# Changing a minibinder against a YbgA family protein

The target was a YbgA family protein from a Nitrosopumilaceae archaeon.

Target sequence: MKRTTEGMTKSTFQMPKLTEKDIAEYVLERFYELKEVPRMQDLVTFHSNNKYLIMAHSQVHLKELGNVVANHEKQPLKKVLNDYQKILITTLKIKPTVKTHINALMHIFGFFGKYLSQKEKSIFMQFIKGYREDKIKLGKILSEIEPITYKINNLYLISQTYFLLYSDPNMGNVFNRVSIKSFRD

Starting minibinder: MKSLRELREELKDFYDERMEAIYAKFGNDDDNGDIFIFDIRRASVIYDILLRRIERAEEKEER

This is the structural model for those sequences.
């Protein structure tokens, strides 16, 4: 009797894609952990690490959250955190759209642009067109460009939860081969 | 039709397989340390998120 599990066992399970509820809950849980031992630097780091995720939900609320973190009125940290939480919860209830994801991708492209060859810039713009036309999924695009953040050693982009939560966890092998060759310049 | 127990076991198997693959590929590769750390982080975060979803479903079944 021949077992049919070899190879098929390893290839049959795929990590389910995260839902918007999963993503919102993850982000909120990280925020609630921060509030347990409140420090302003931890709020700054949290805001920085979630910038593009927040942008994809609402650029208006990203500006509001940035103003809260700047704290020009020098409010107590407890008030800053409560104000941030209120806006953050509202922000995460807004469903991202193709348009808001493209806006986030174009801002990320602004960090890459000077490090990319003309061919690589063209490929990125083809990804944007394909996403707009529903021919390429967001998760695939993020998985394809994620290694660029390590190549250019940009800590800010490497730290983004946008890549962590919206990239496709099942796509890594193809990108490692093609992307490294395409982006070595 | 998978039970919550079966889903929990499949998630653990995926996590263990993914971690094993990451270590096999990058465990002794100093040049790819940042990619290694990111892949570990991503696998761990996804595992934690999905495990918590299963745990919440288990709590509802107990009611």
């Amino acid at each position: 009797m021949k077992r049919t599990t070899e190879g098929m066992t390893k290839s049959t399970f795929q990590m389910p894609k995260l839902t918007e509820k999963d993503i919102a809950e993850y982000v909120l849980e990280r925020f609630y952990e921060l509030k347990e031992v409140p420090r302003m630097q931890d709020l700054v780091t949290f805001h920085s690490n979630n910038k593009y995720l927040i942008m994809a939900h609402s650029q208006v609320h990203l500006k509001e959250l940035g103003n809260v973190v700047a704290n020009h009125e020098k409010q107590p940290l407890k008030k800053v955190l409560n104000d941030y939480q209120k806006i953050l919860i509202t922000t995460l209830k807004i469903k991202p759209t193709v348009k808001t994801h493209i806006n986030a991708l174009m801002h990320i492209f602004g960090f890459f642009g000077k490090y990319l060859s003309q061919k690589e810039k063209s490929i990125f713009m083809q990804f944007i067109k394909g996403y707009r036309e529903d021919k390429i999924k967001l998760g695939k695009i993020l998985s394809e460009i994620e290694p660029i953040t390590y190549k250019i050693n940009n800590l800010y982009l490497i730290s983004q939860t946008y890549f962590l939560l919206y990239s496709d966890p099942n796509m890594g092998n193809v990108f490692n081969r093609v992307s490294i060759k395409s982006f070595r310049d | 039709m998978k039970s919550l127990r079966e889903l929990r076991e499949e998630l653990k198997d995926f996590y263990d397989e993914r971690m094993e693959a990451i270590y096999a590929k990058f465990g002794n590769d100093d040049d790819n340390g940042d990619i290694f750390i990111f892949d570990i982080r991503r696998a761990s975060v996804i595992y934690d998120i999905l495990l918590r979803r299963i745990e919440r479903a288990e709590e509802k079944e107990e009611r």

All structures and binding outcomes described here came from computer prediction rather than laboratory measurement.

## The two binder helices

The first mutant was L11I/K25N/R52Y. On binder helix 1, Leu11 lay against the target's Met15 and Lys25 grazed its Asn176. On helix 2, Arg52 formed a salt bridge with target Glu29, close to the like-charged Arg30. The mutant ranked lower than the starting design. It could not be placed reliably on the target, so its contacts were unknown. Tyrosine cannot make a salt bridge, a plausible cost, but no change was tested alone.

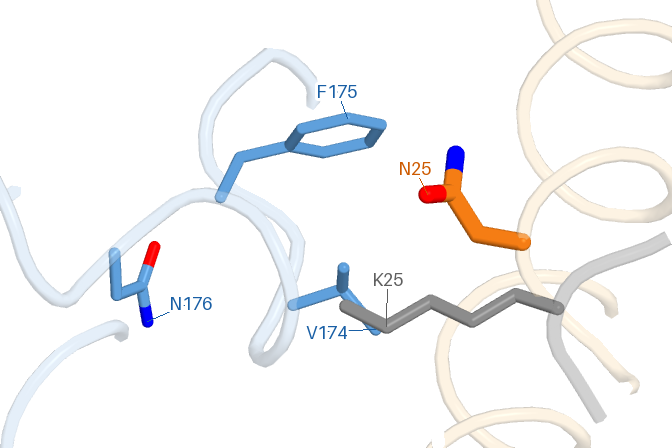
K25N near target Val174, Phe175 and Asn176, with the old side chain gray, the new one orange and the target's residues blue. Each close-up shows one of several predicted models, with close polar atoms joined by dashes; some don't hold up in repeat predictions, and the text doesn't count them.

In D13L/F14A/D34L, the binder's Asp13 had lacked a steady partner, Phe14 had rested on target Phe13 and Met15, and Asp34 had brushed target Tyr150 and Asn153. This mutant was predicted to bind better and became the baseline, the design on which further changes were made. The binder shifted: its Leu13 met target Phe13, Ala14 touched target Phe13, Gln14 and Met15, and Leu34 only skimmed target Tyr150. Binder Leu50 lost contact with target Met15. A smaller residue beside a new hydrophobic one may have let helix 1 fit this target loop more snugly.

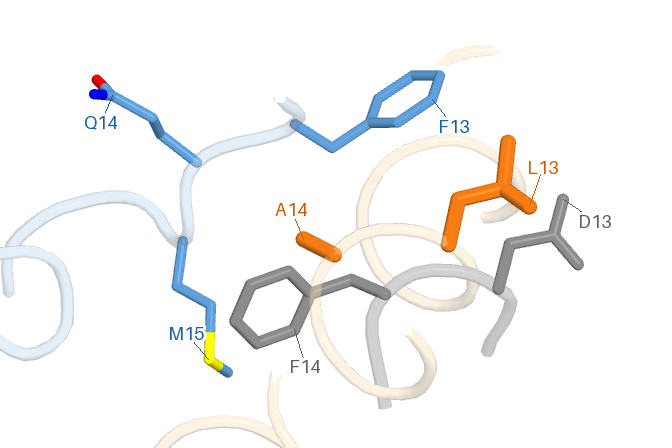
F14A and D13L beside target Phe13, Gln14 and Met15.

## The core of helix 2

R42P/L50Q/R56L altered three contacting residues of the binder. Arg42 had paired with target Glu146, leaned on Leu164 and hydrogen-bonded to Ser167. Leu50 had covered target Pro16 and Leu18, while Arg56 had formed salt bridges with target Glu25 and Glu29. The modelled interface deteriorated, leaving no dependable pose. Proline tends to disrupt a helix, although putting a polar residue on a hydrophobic patch or removing Arg56's charge could also have mattered.

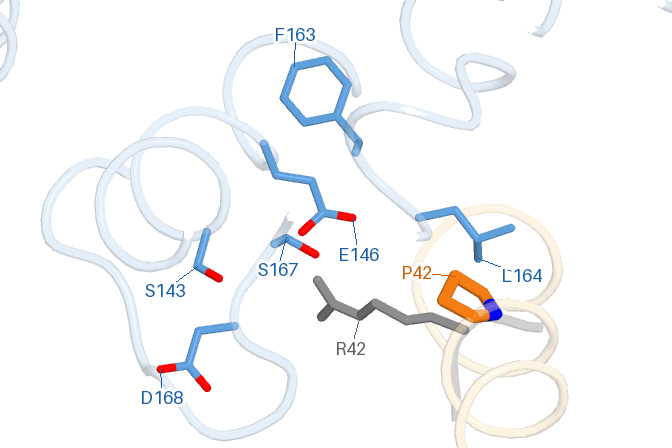
R42P, laid onto the earlier design's pose, near target Glu146, Leu164 and Ser167.

Next came F38L/R41W/I46G. The binder's Phe38 had nestled among target Glu146, Tyr150, Phe163 and Leu164, its Arg41 against target Leu164, and its Ile46 against target Met15, Leu18 and Pro169. The mutant ranked far lower, and its position on the target was uncertain. Two well-packed side chains had shrunk, probably leaving gaps, and glycine also destabilizes helices. The bulky tryptophan may have added crowding.

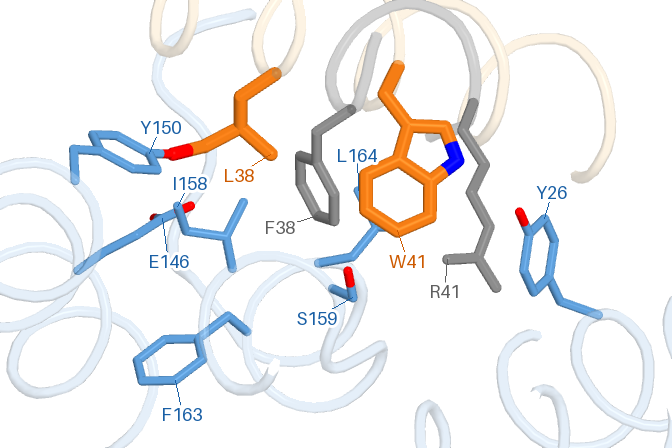
F38L and R41W near target Tyr26, Glu146, Tyr150, Phe163 and Leu164.

F38L/I46L/R53Q changed the same two hydrophobic binder residues, along with Arg53, the salt-bridge partner of target Asp22. It was predicted to bind worse, again without a trustworthy pose. The recurrence of F38L suggested that leucine filled the aromatic ring's space poorly, but the lost charge pair was another candidate.

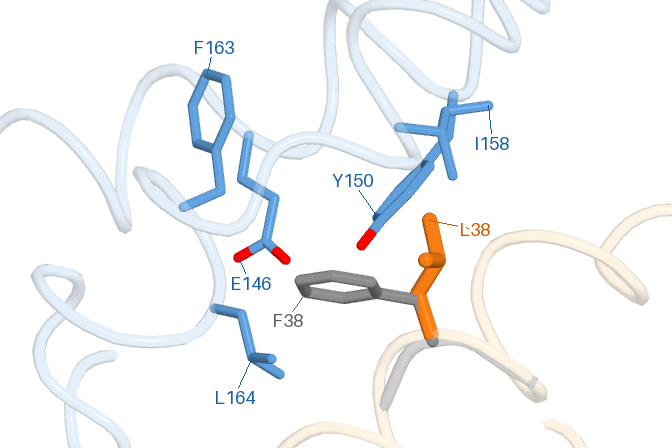
F38L, laid onto the earlier design's pose, among target Glu146, Tyr150, Phe163 and Leu164.

With R18A/R41F/R42N, three binder arginines were replaced. Arg18 had just reached target Pro169, Arg41 had rested on target Leu164, and Arg42 had engaged target Glu146, Leu164 and Ser167. This mutant ranked below the baseline, and no clear binding arrangement emerged. A rigid ring at position 41 may have fitted badly, or asparagine may have been too short at 42.

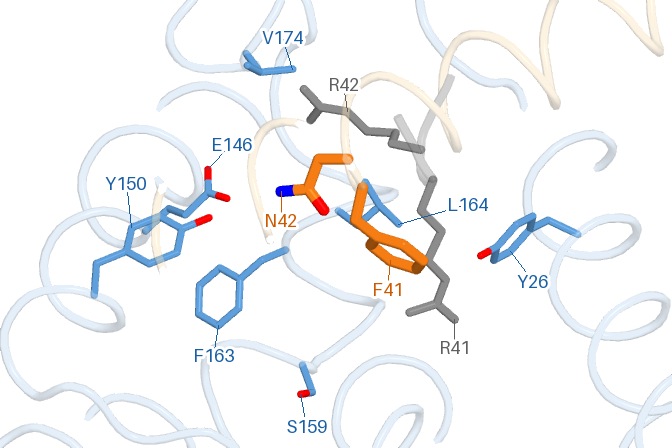
R42N and R41F near target Tyr26, Glu146, Phe163 and Leu164.

The single change R42Q replaced the binder arginine that linked target Glu146, Leu164 and Ser167. The modelled interface improved, making this the baseline. Gln42 hydrogen-bonded to the backbone of target Leu164 and Ser167 and packed against Leu164 and Pro169. The salt bridge was therefore dispensable, and its loss alone was unlikely to explain the earlier results at this position. Glutamine's amide seemed well placed to reach the target backbone, being one carbon farther out than asparagine's.

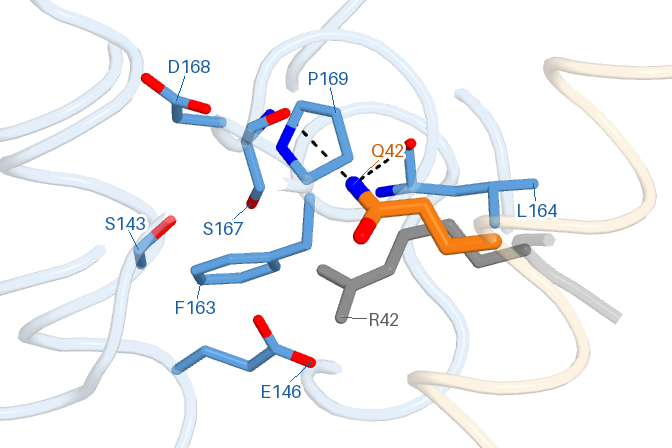
R42Q beside target Glu146, Leu164, Ser167 and Pro169.

## The edges of the interface

E17Q/I35E/R52K involved three widely spaced binder residues. Glu17 had touched and hydrogen-bonded to target Ser11, Ile35 had lain on target Tyr150, and Arg52 had paired with target Glu29 near Arg30. The mutant ranked higher and was carried forward. Gln17 now rested on target Phe13, Glu35 still met Tyr150, and Lys52 kept the Glu29 salt bridge without the close approach to Arg30. Binder Leu34 also gained contact with target Leu155. Reduced repulsion or better packing might have helped, but the individual contributions could not be separated.

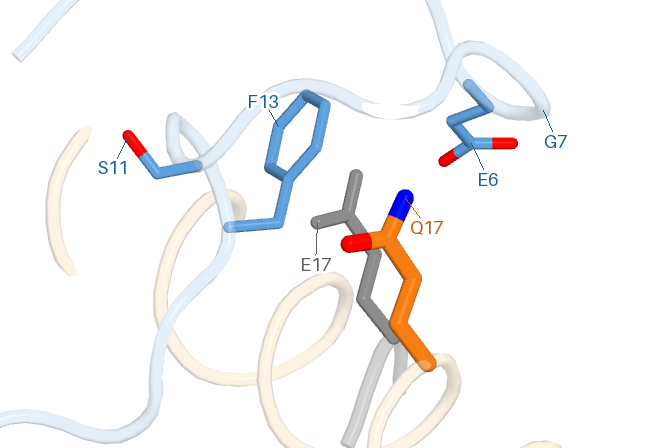
E17Q near target Ser11 and Phe13.

## Around the target's Met15 loop

Before R18K/A43L/I46T, the binder's Arg18 had lain along target Met15 and hydrogen-bonded to the Pro169 backbone. Ala43 had scarcely reached target Met15, and Ile46 had spanned Met15, Leu18 and Pro169. Predicted binding worsened. All three new side chains packed only on target Met15, which binder Leu11 also reached. The binder's Leu13 and Ala14 lost their contacts with target Phe13 and Gln14, respectively. Concentrating on one methionine apparently did not compensate for losses around it.

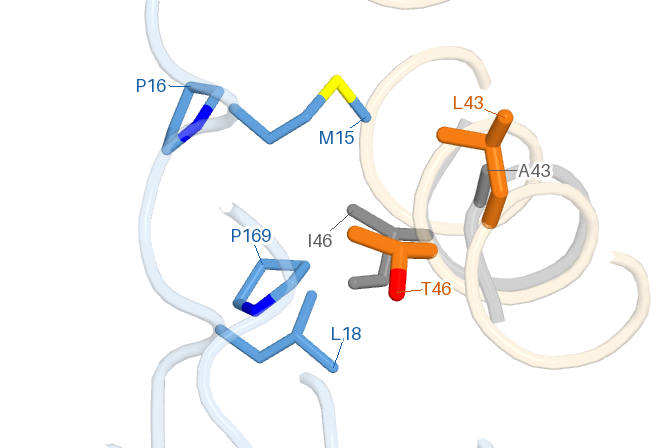
I46T and A43L near target Met15, Pro16, Leu18 and Pro169.

R18K/I46T/L50V repeated two of those changes and shortened binder Leu50, which had touched target Pro16 and Leu18. It ranked about level with the baseline, which was retained. This time Lys18 preserved both of arginine's contacts, Thr46 met target Met15 and Pro16, and Val50 touched only Pro16. Binder Leu34 lost target Leu155, and Gln42 lost its hydrogen bond to target Leu164. R18K and I46T were thus tolerable here, hinting that the previous decline depended on A43L or on the combination.

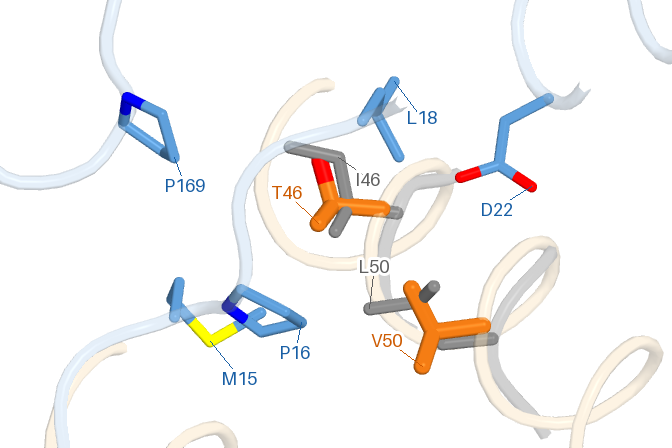
I46T and L50V near target Met15, Pro16, Leu18 and Pro169.

In E10Y/L34Q/I46L, the binder's Glu10 had no consistent contact to give up. Leu34 had by then settled against target Asn153, Leu155 and Ile158, and Ile46 still spanned target Met15, Leu18 and Pro169. Predicted binding was essentially unchanged, and the mutant was set aside. Tyr10 packed on target Phe13 and hydrogen-bonded to the backbone of Thr12 and Gln14, but Gln34 kept only Ile158 and Leu46 let go of Met15. Gains and losses may have cancelled. Leucine's acceptability at 46 also pointed toward the other two changes in F38L/I46L/R53Q.

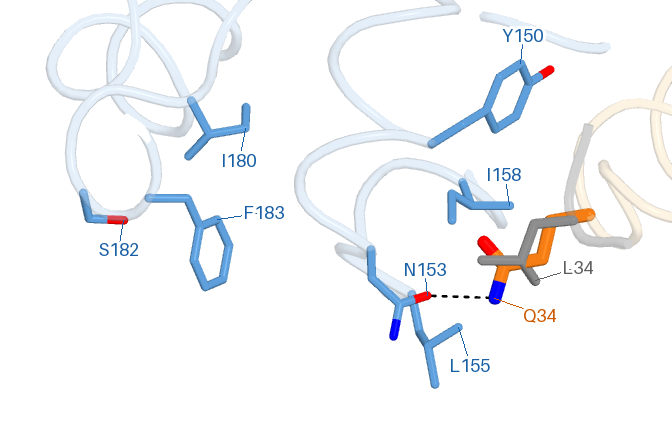
L34Q near target Asn153, Leu155 and Ile158.

## Between the target's Glu146 and Tyr26

D39K/V45T/L50V ran along binder helix 2. Asp39 had sat near the equally negative target Glu146, Val45 on target Tyr26, and Leu50 on target Pro16 and Leu18. The modelled interface improved, and this became the baseline. Lys39 formed a salt bridge with target Glu146, Thr45 touched both Tyr26 and Leu164, and Val50 kept Pro16. Binder Gln17 gained contact with target Thr12 and a hydrogen bond to the Ser11 backbone, while Ile46 reached target Pro16. Binder Gln42 lost two hydrogen bonds. Turning repulsion into attraction was the most natural explanation, though D39K was never isolated.

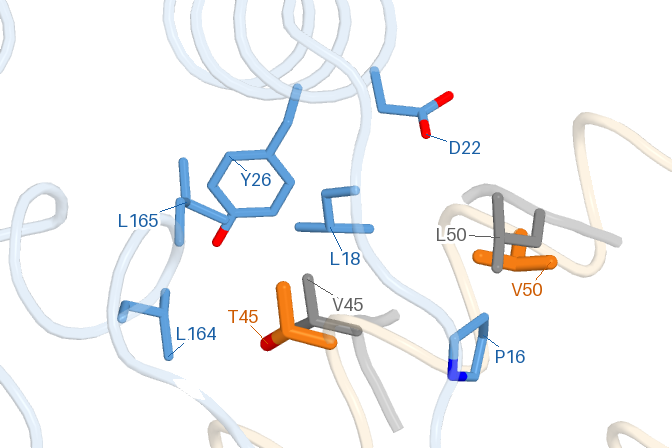
V45T and L50V near target Pro16, Leu18, Tyr26 and Leu164.

L34F/F38Y/K52Y placed new aromatic residues where binder Leu34 had touched target Asn153 and Ile158, Phe38 had packed on target Glu146, Phe163 and Leu164, and Lys52 had paired with target Glu29 near Arg30. The mutant ranked lower. Phe34 kept the same partners. Tyr38 added target Tyr150 and hydrogen bonds to Glu146 and the backbone of Phe163 and Leu164, whereas Tyr52 found no stable partner. As in the first mutant, losing the Glu29 salt bridge was a likely cost. Burying a hydroxyl at 38 may also have cost more than its hydrogen bonds returned.

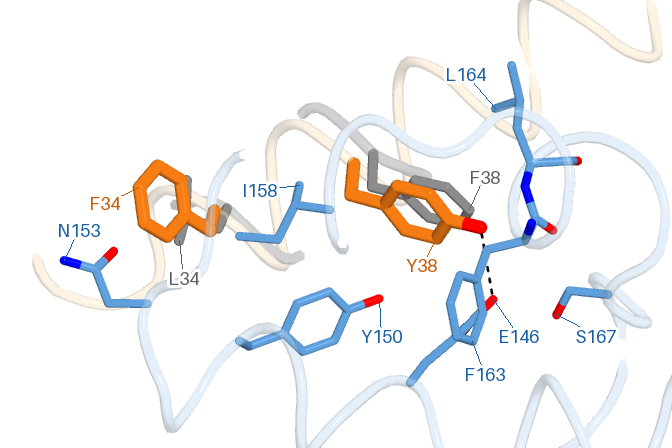
F38Y and L34F among target Glu146, Tyr150, Asn153, Ile158, Phe163 and Leu164.

## Near the target's Pro169 and Leu164

R18K/K25A/A43L replaced binder Arg18, which touched target Met15 and the Pro169 backbone, together with Lys25 and Ala43, which grazed target Asn176 and Met15, respectively. The ranking hardly moved, and the baseline stayed. Lys18 hydrogen-bonded to the target's Phe13 backbone and packed on Met15, Asn170 and Phe175. Leu43 met target Met15, and Ala25 brushed Val178. Binder Ala21 and Ile22 gained target Phe175, but Glu10 and Gln17 lost contacts with target residues 11 to 13. Helix 1 seemed to have traded one set of contacts for another, and A43L was evidently not always harmful.

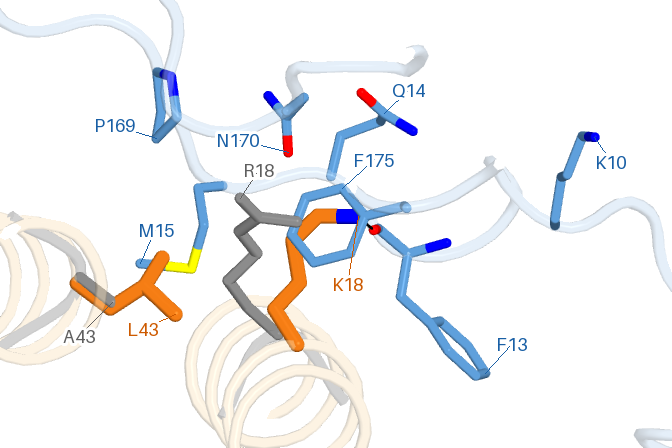
R18K and A43L near target Phe13, Met15, Pro169, Asn170 and Phe175.

R41K exchanged only the binder arginine lying on target Leu164. It was predicted to bind about as well as the baseline and was not adopted. Lys41 made the same contact, suggesting that a long, flexible side chain mattered more than arginine's particular tip.

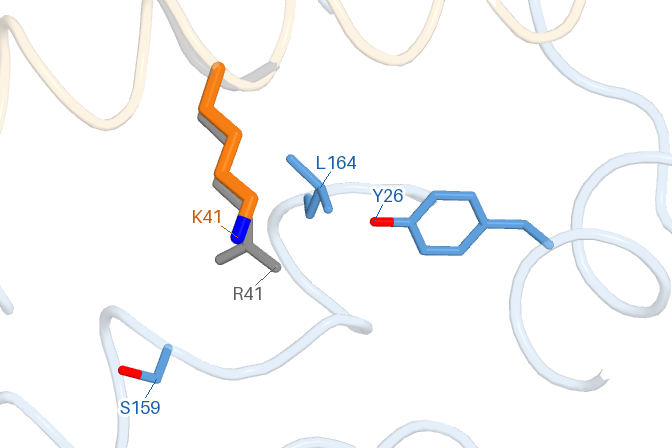
R41K near target Tyr26, Ser159 and Leu164.

## The whole interface

The best design carried D13L/F14A/E17Q/D34L/I35E/D39K/R42Q/V45T/L50V/R52K. It ranked far higher than the start, and its interface was predicted with confidence.

Final minibinder: MKSLRELREELKLAYDQRMEAIYAKFGNDDDNGLEFIFKIRQASTIYDIVLKRIERAEEKEER

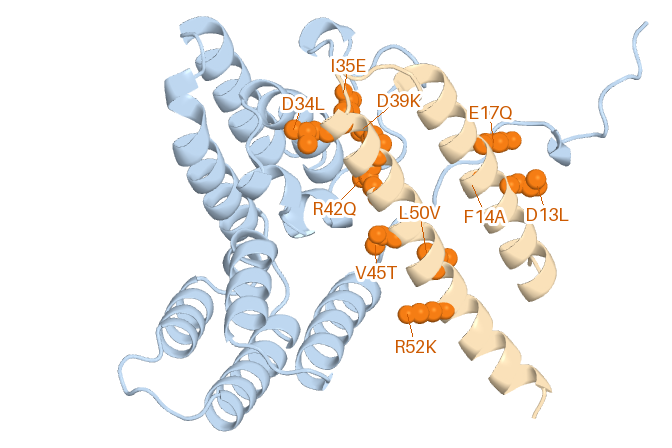
The final complex, with the target pale blue, the binder pale orange and side chains that differ from the start as orange spheres.

The predictions favored a hydrophobic core on binder helix 2: Phe38 against target Phe163 and Leu164, Ile46 against Met15, Pro16, Leu18 and Pro169, and Ile49 against Leu18 and Tyr26. Binder position 46 tolerated leucine or threonine in some combinations. Glutamine at 42, facing the backbone of target Ser167, was the only improvement traced to one change, and either arginine or lysine suited 41. On helix 1, the preferred arrangement set Leu13 and a small Ala14 against the target's Phe13 to Met15 loop, with Gln17 bonding to its backbone.

Around that core, the modelled interface favored positive binder residues opposite the target's acids: Lys39 at Glu146, Lys52 at Glu29, Arg53 at Asp22 and Arg56 at Glu25. It disfavored mutants that replaced Phe38, put an aromatic ring at 41 or 52, introduced proline or glycine into helix 2, or removed the charge at 53 or 56. Those warnings all came from combined changes, so they remained tentative for any single position.